Nanobody variants against a bacterial UPF0033 domain-containing protein

The starting design was a 120-residue nanobody (VHH) that sat against the strands and the N-terminal loop of a bacterial UPF0033 domain-containing protein. Every structure and binding effect described here was predicted by computation, not measured.

Target sequence: MDRPAAPKTHEIDITGEVCPMTFVRTKLLIERAHSGDLVAVRLKGTEPLKNVPRSARALGHHVLSLERESGEGEFGVHRLVIQKA

Starting design: QVQLVESGGGLVQAGGSLRLSCAASGFISSILQMNWFRRAPGKEREFVAAINIVVGSTRYTDSVQGRFTISRDHAKNTVSLQMNSLRPEDTAVYYCAATTLRGIKFKDYWGQGTRVTVSA

In silico complex, binder last:
């Protein structure tokens, strides 16, 4: 539901989660946000790195970036930024 | 670090128009969103408008919807606020703000503000 206020920011770290809680927790956070809000998700692993951004796009949200943290391997910790549609 | 410099403020009569500009410099690749806020005399700072730098989507507070337009000049790293049909209640210091992401934490950078006075 849209509100006439500044877009807010939300942050979550799911690096300690396993499927399906990686997506479930991210989805619940996005559902609490309002249209235009920014959500940052810290995540790792082949499955979350593929599935969390894909699921956010499938729900109609905008993936703004997915960046690997310094010193991390290919499937190590990344930062995903989403704008809720 | 990100630095923001506003310009374009001034005195204008009700019904008139002004265009504010905000020039960004420094670590501008970290900027995700540019915002305008305003602070009227004796009041707290309030949100006016925002533009997402990545996708271009915009948002406005209700009192300026249809009158103000936020836009960006990608080539010059500037964001503008076109203010039309100005009213005395739009009188405020207008601040540009940049929303960035550092690590997992969002951080805002603020300009010094530009004064807009709308006379009856």

Numbering is sequential along each chain and follows no antibody scheme. The binder's framework residues F37, F47 and D62, with Q33 of CDR1 and A50 and R59 of CDR2, cradled the target loop from P4 to P7. CDR2 also met target H62, L64 and Q83. In CDR3, I104 and F106 lay on the strands around target A40, and K105 formed a salt bridge with target E11. Each variant was made from, and compared with, the best design so far, called the template. All edits were to the binder.

1. I104M changed the CDR3 isoleucine that rested on target A40, V41 and R42. Predicted binding was improved, and this variant became the template. The methionine kept those contacts and also reached target R79, although the K105 salt bridge and the F106 backbone hydrogen bond to target E11 were lost. A longer, unbranched side chain probably lay more easily across the strands.

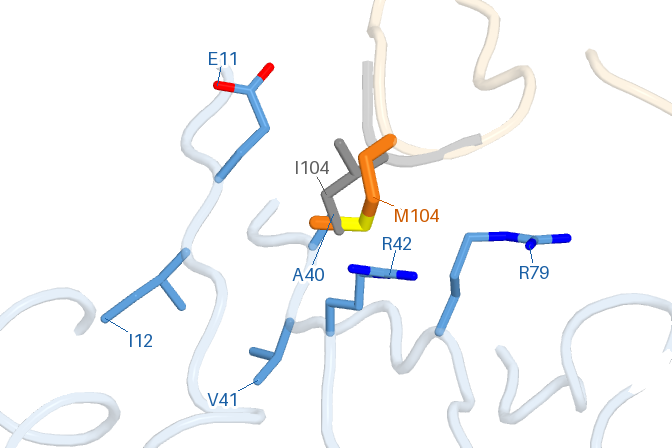
I104M beside target A40, V41, R42 and R79, with the old side chain in gray, the new one in orange and target residues in blue. Each close-up shows one of several predicted models, with close polar atoms joined by dashes; the text follows the consensus of the predictions, so the two can differ.

2. V55L/M104R altered a CDR2 valine touching target H62 and L64, and the methionine spanning target A40, V41, R42 and R79. The variant scored far below the template, and no reliable bound arrangement emerged. An arginine beside target R42 and R79 may have been repelled, but its effect could not be separated from that of the leucine.

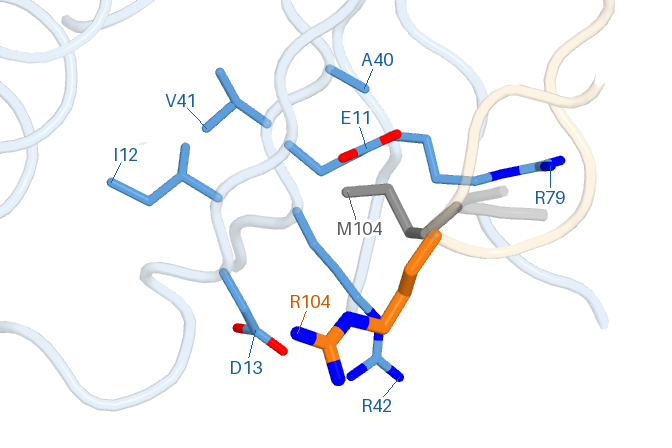
M104R among target E11, A40, V41, R42 and R79.

3. F106H replaced the CDR3 phenylalanine that lay against target T9, E11, L38 and A40. Predicted affinity was much lower, and the binder could not be placed with confidence. Histidine is also a flat ring, but a smaller and more polar one, so it probably covered the nonpolar patch at target L38 and A40 poorly.

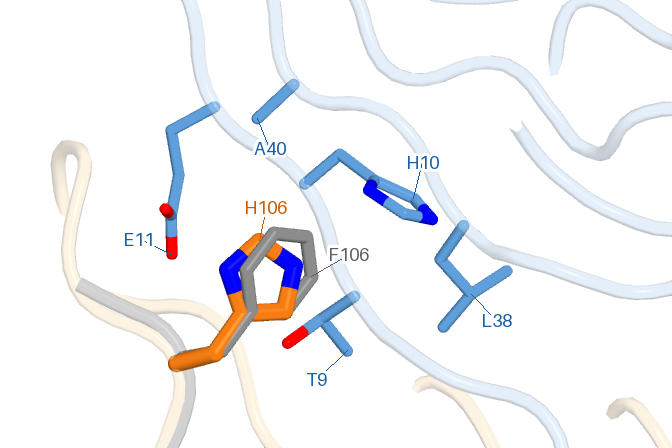
F106H laid onto the template's pose, with target T9, E11, L38 and A40.

4. V55N put a small amide in place of the CDR2 valine next to target H62 and L64. The calculation favored it, and the edit was carried forward. The asparagine traded the valine's nonpolar contacts for a hydrogen bond to target Q83, which suggests that a polar partner for that glutamine was worth more than the packing given up.

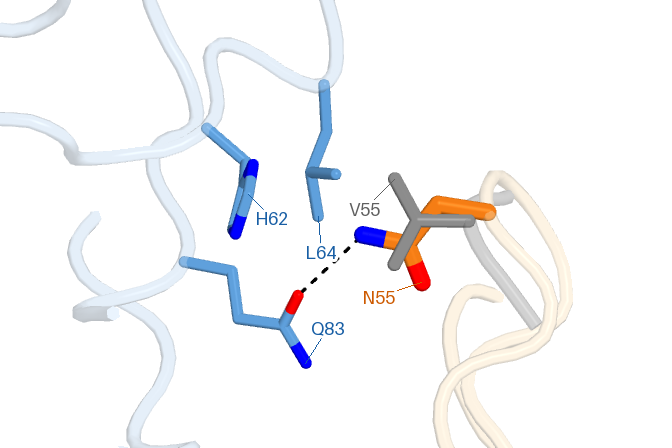
V55N with target H62, L64 and Q83.

5. L101Y/F106V edited CDR3 at L101, which touched target A40 and R79, and at F106, which covered target T9, E11, L38 and A40. The predicted effect was strongly negative, with no dependable pose. Valine may have left the ring's space unfilled, or tyrosine may have crowded the strands; this pair alone could not tell which.

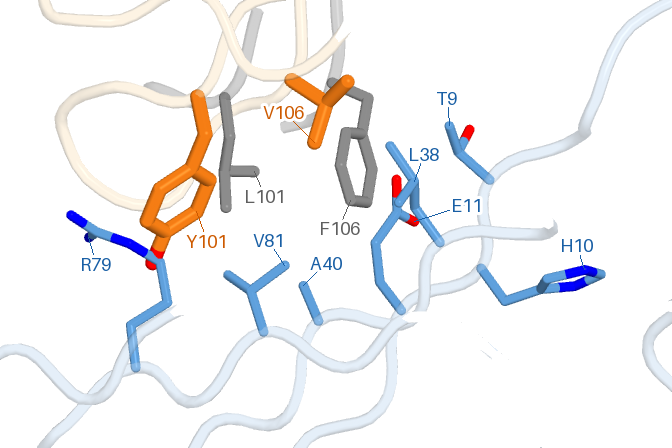
L101Y/F106V superimposed on the template's pose, near target T9, E11, L38, A40 and R79.

6. L32I/N55D changed a CDR1 leucine in contact with target L38 and the CDR2 asparagine bonded to target Q83. Predicted binding was greatly reduced, and the binder's position became uncertain. Both edits preserved size, so shape or charge was the likelier cause. Isoleucine branches nearer the backbone, while aspartate adds a negative charge and lacks the amide's hydrogen bond donor.

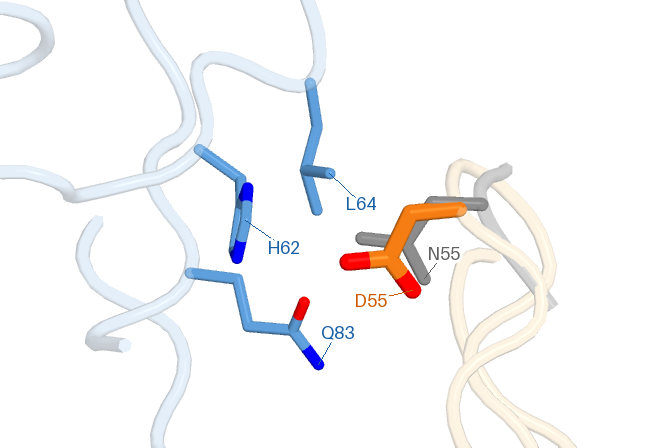
N55D laid onto the template's pose, beside target H62, L64 and Q83.

7. L32F/Q33R enlarged neighboring CDR1 residues that had leaned on target L38 and P7, respectively. The variant scored above the template and took its place. F32 settled against target L64, S65 and V81, while R33 lay along target P7 and L38 and hydrogen bonded to the P7 backbone. Elsewhere, binder N52 gained a hydrogen bond to target Q83, binder R59 met target R3, and binder F106 regained its backbone bond to target E11. Binder A50 lost touch with target P7, and binder G103 lost a backbone bond to target R79. The larger side chains plausibly filled the interface better, though neither could be credited alone.

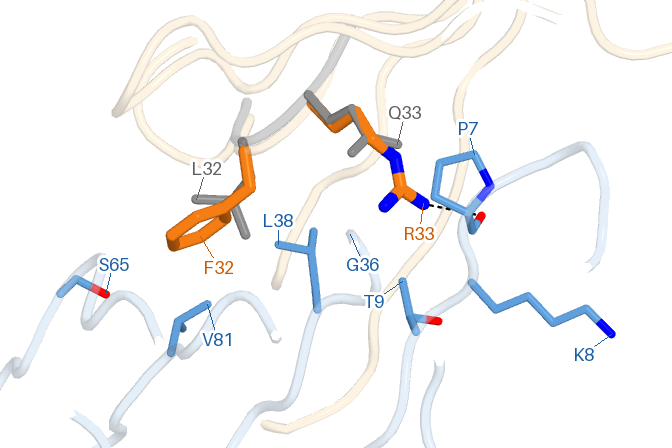
L32F/Q33R with target P7, L38, S65 and V81.

8. G103H added a side chain to a CDR3 glycine that only grazed target R79. Predicted binding was essentially unchanged, and the edit was not kept. The histidine found no lasting partner on the target, although binder F106 picked up a contact with target H10. The new ring probably pointed toward solvent.

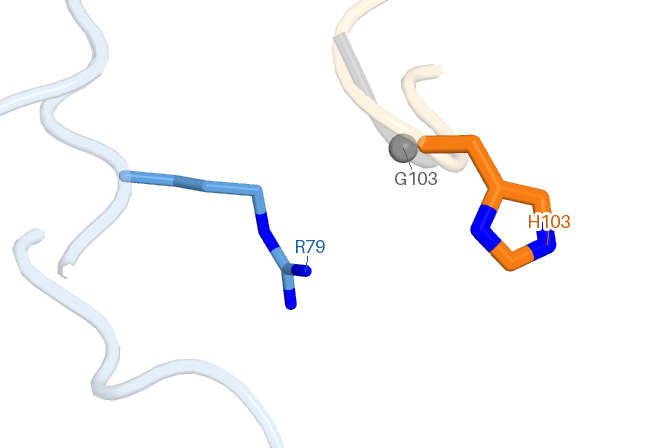
G103H and target R79.

9. F32D/V54I replaced the CDR1 ring lying on target L64, S65 and V81 and lengthened a CDR2 valine that also touched target L64. The calculation heavily disfavored the pair and gave no trustworthy complex. A short, charged aspartate would be a poor match for a leucine and valine surface, a likely explanation even though that edit was not tested alone.

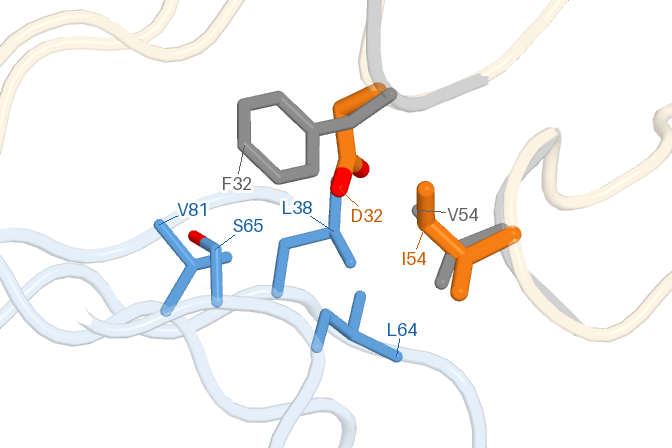
F32D/V54I overlaid on the template's pose, with target L38, L64, S65 and V81.

10. R33W/T99Y put aromatic rings at R33, which held target P7 and L38, and at T99 in CDR3, which lightly brushed target T9 and L38. Predicted affinity was far lower, and no convincing pose was found. The bulky rings may have competed for room near target L38, and the arginine's bond to the target backbone was presumably forfeited as well.

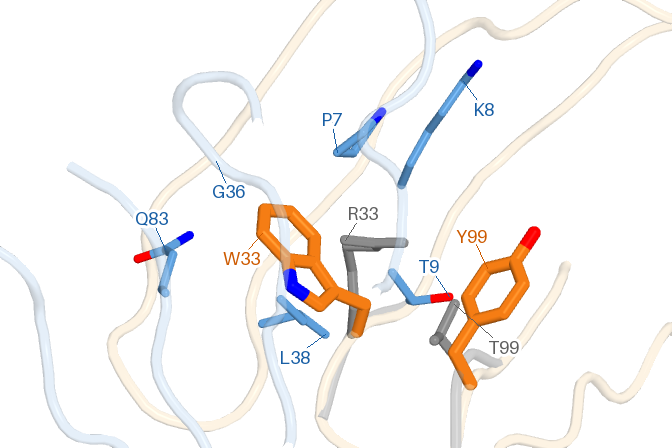
R33W/T99Y laid onto the template's pose, near target P7, T9 and L38.

11. G103A/F106E changed the CDR3 glycine at the edge of target R79 and the phenylalanine that now covered target T9, E11, L38, V39 and A40, with its backbone bonded to E11. This variant scored far below the template and had no well-defined binding mode. Glutamate would put a negative charge on a nonpolar patch and close to target E11, which seems the likelier cause, though alanine may also have restricted the loop.

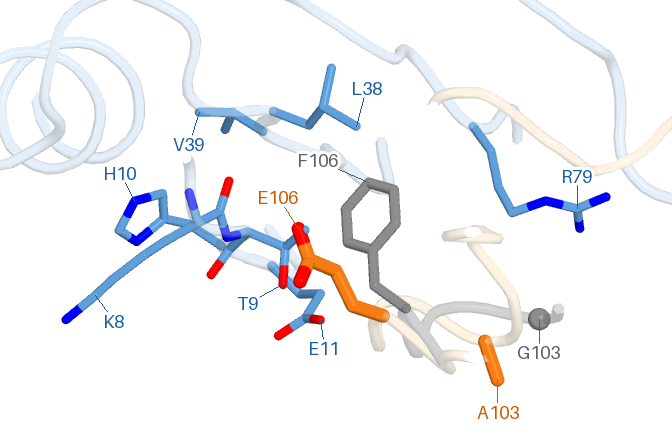
G103A/F106E superimposed on the template's pose, with target T9, E11, L38, V39 and R79.

12. F106V, on its own, shortened the side chain lying across target T9, E11, L38, V39 and A40. Predicted binding was sharply reduced, again without a reliable pose. The valine was thus enough to produce a loss like that of variant 5. Being nonpolar apparently did not suffice here, and the breadth of the phenyl ring probably mattered too.

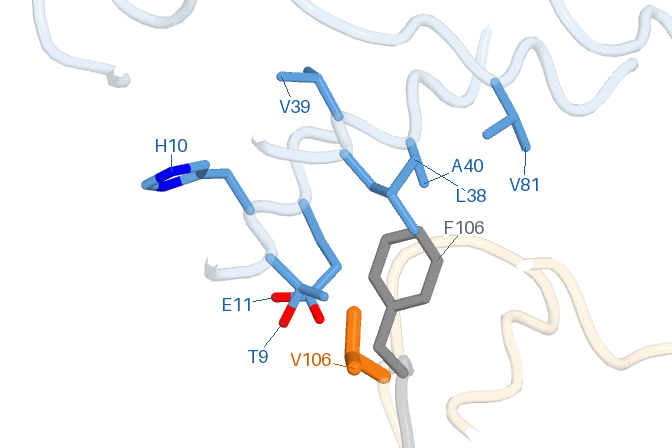
F106V laid onto the template's pose, among target T9, E11, L38, V39 and A40.

13. K105F exchanged a CDR3 lysine, by now only marginally in contact with target E11, for an aromatic residue. The predicted effect was neutral, so the template kept its lysine. The ring rested on target E11, but neighboring binder M104 came away from target A40, V41 and R79. The gain and the losses may have canceled.

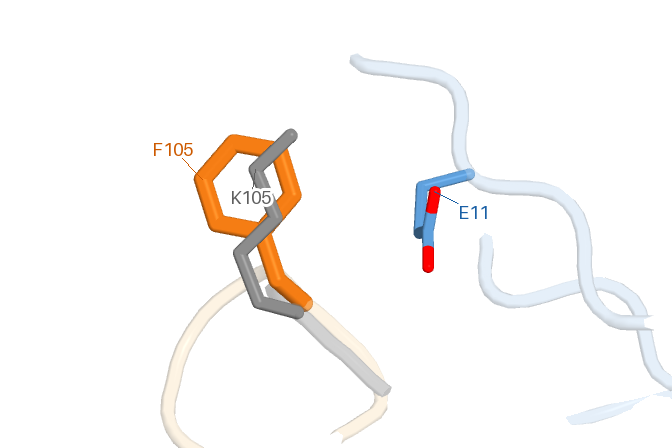
K105F next to target E11.

14. V54I added a methyl group to the CDR2 valine resting on target L64. The variant scored about level with the template and was not adopted. Isoleucine made the same contact, and binder G103 recovered its backbone hydrogen bond to target R79. Either branched side chain seemed to fit, which points to F32D as the main liability in variant 9.

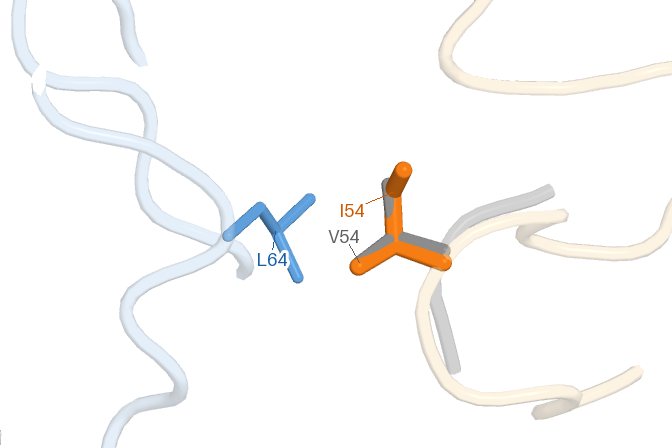
V54I beside target L64.

15. R33M removed the charged tip of the CDR1 side chain that ran along target P7 and L38 and bonded to the P7 backbone. Predicted affinity was lower. Methionine still touched both residues, and binder A50 returned to target P7, but the hydrogen bond was gone. Binder R59 also lost its contact with target R3 and its bond to the backbone of target P4. The arginine's polar end therefore appeared to help secure the target loop.

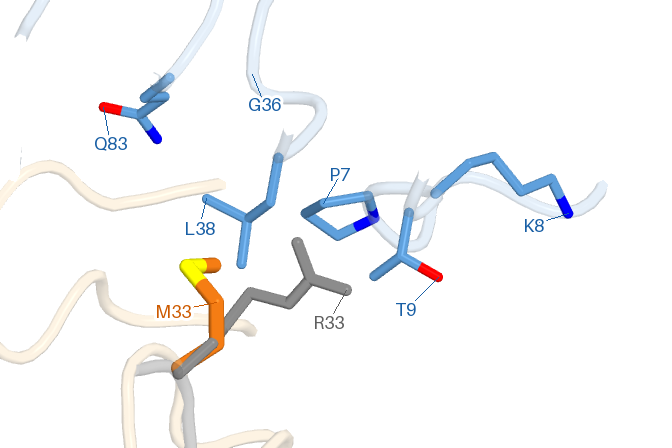
R33M with target P7, K8, T9 and L38.

16. S57H placed a ring at the CDR2 serine that hydrogen bonded to target Q83. The calculation neither favored nor disfavored it, and serine stayed. Histidine preserved the bond and added contact with target H62. The shared hydrogen bond may have been what counted, since the extra contact brought no evident benefit.

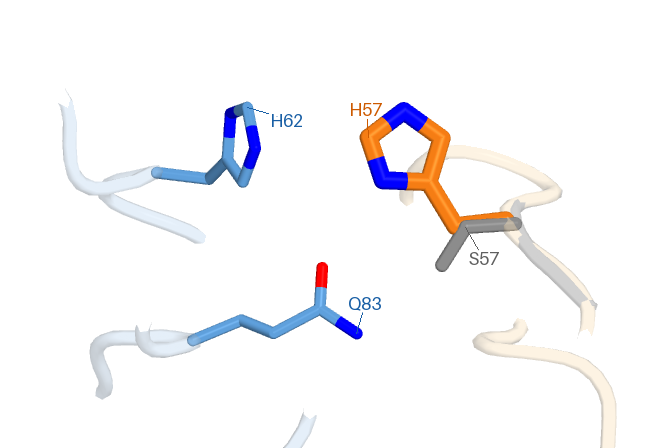
S57H with target H62 and Q83.

17. R33V/L101M shortened the CDR1 arginine on target P7 and L38 and changed the CDR3 leucine on target A40. Predicted binding was greatly reduced. The binder adopted a different pose, with V33 against target L64 and M101 against target R79. Losing the arginine's reach to the loop may have let it shift, but the methionine could also have contributed.

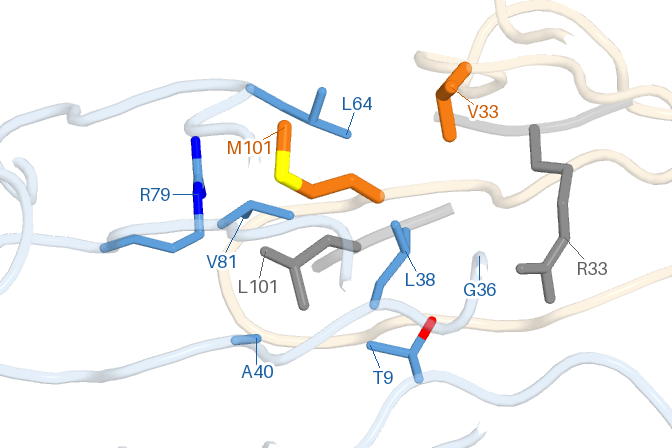
R33V/L101M with target L38, A40, L64 and R79.

The best design overall was variant 7, which carried L32F/Q33R/V55N/I104M. It scored far above the starting design, and its interface was predicted with confidence.

Final design: QVQLVESGGGLVQAGGSLRLSCAASGFISSIFRMNWFRRAPGKEREFVAAINIVNGSTRYTDSVQGRFTISRDHAKNTVSLQMNSLRPEDTAVYYCAATTLRGMKFKDYWGQGTRVTVSA

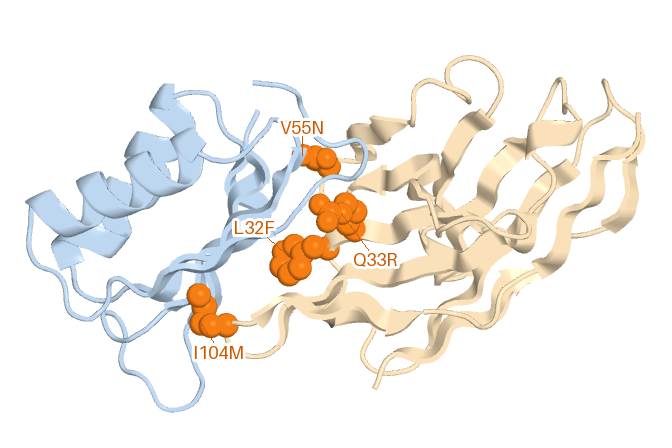
The whole final complex, with the target in pale blue, the binder in pale orange and the side chains that differ from the start as orange spheres.

Against this target, the predictions favored nonpolar cover for the strands, bordered by hydrogen bonds. The clearest preference was for phenylalanine at binder position 106, over target L38 and A40. Flexible methionine was preferred to isoleucine at 104, and phenylalanine at 32, introduced together with R33, covered target L64 and V81. Arginine at 33 held the target's N-terminal loop alongside binder F47 and R59, while the neutral polar binder residues N52, N55 and S57 bonded to target Q83. Binder positions 54, 57, 103 and 105 each tolerated a substitution without predicted gain.

The calculation disfavored smaller or polar side chains at binder position 106 and the loss of the hydrogen-bonding tip at 33. On the weaker evidence of paired edits, it also argued against negative charge at 32 or 55, bulky rings at both 33 and 99, and positive charge at 104, next to target R42 and R79.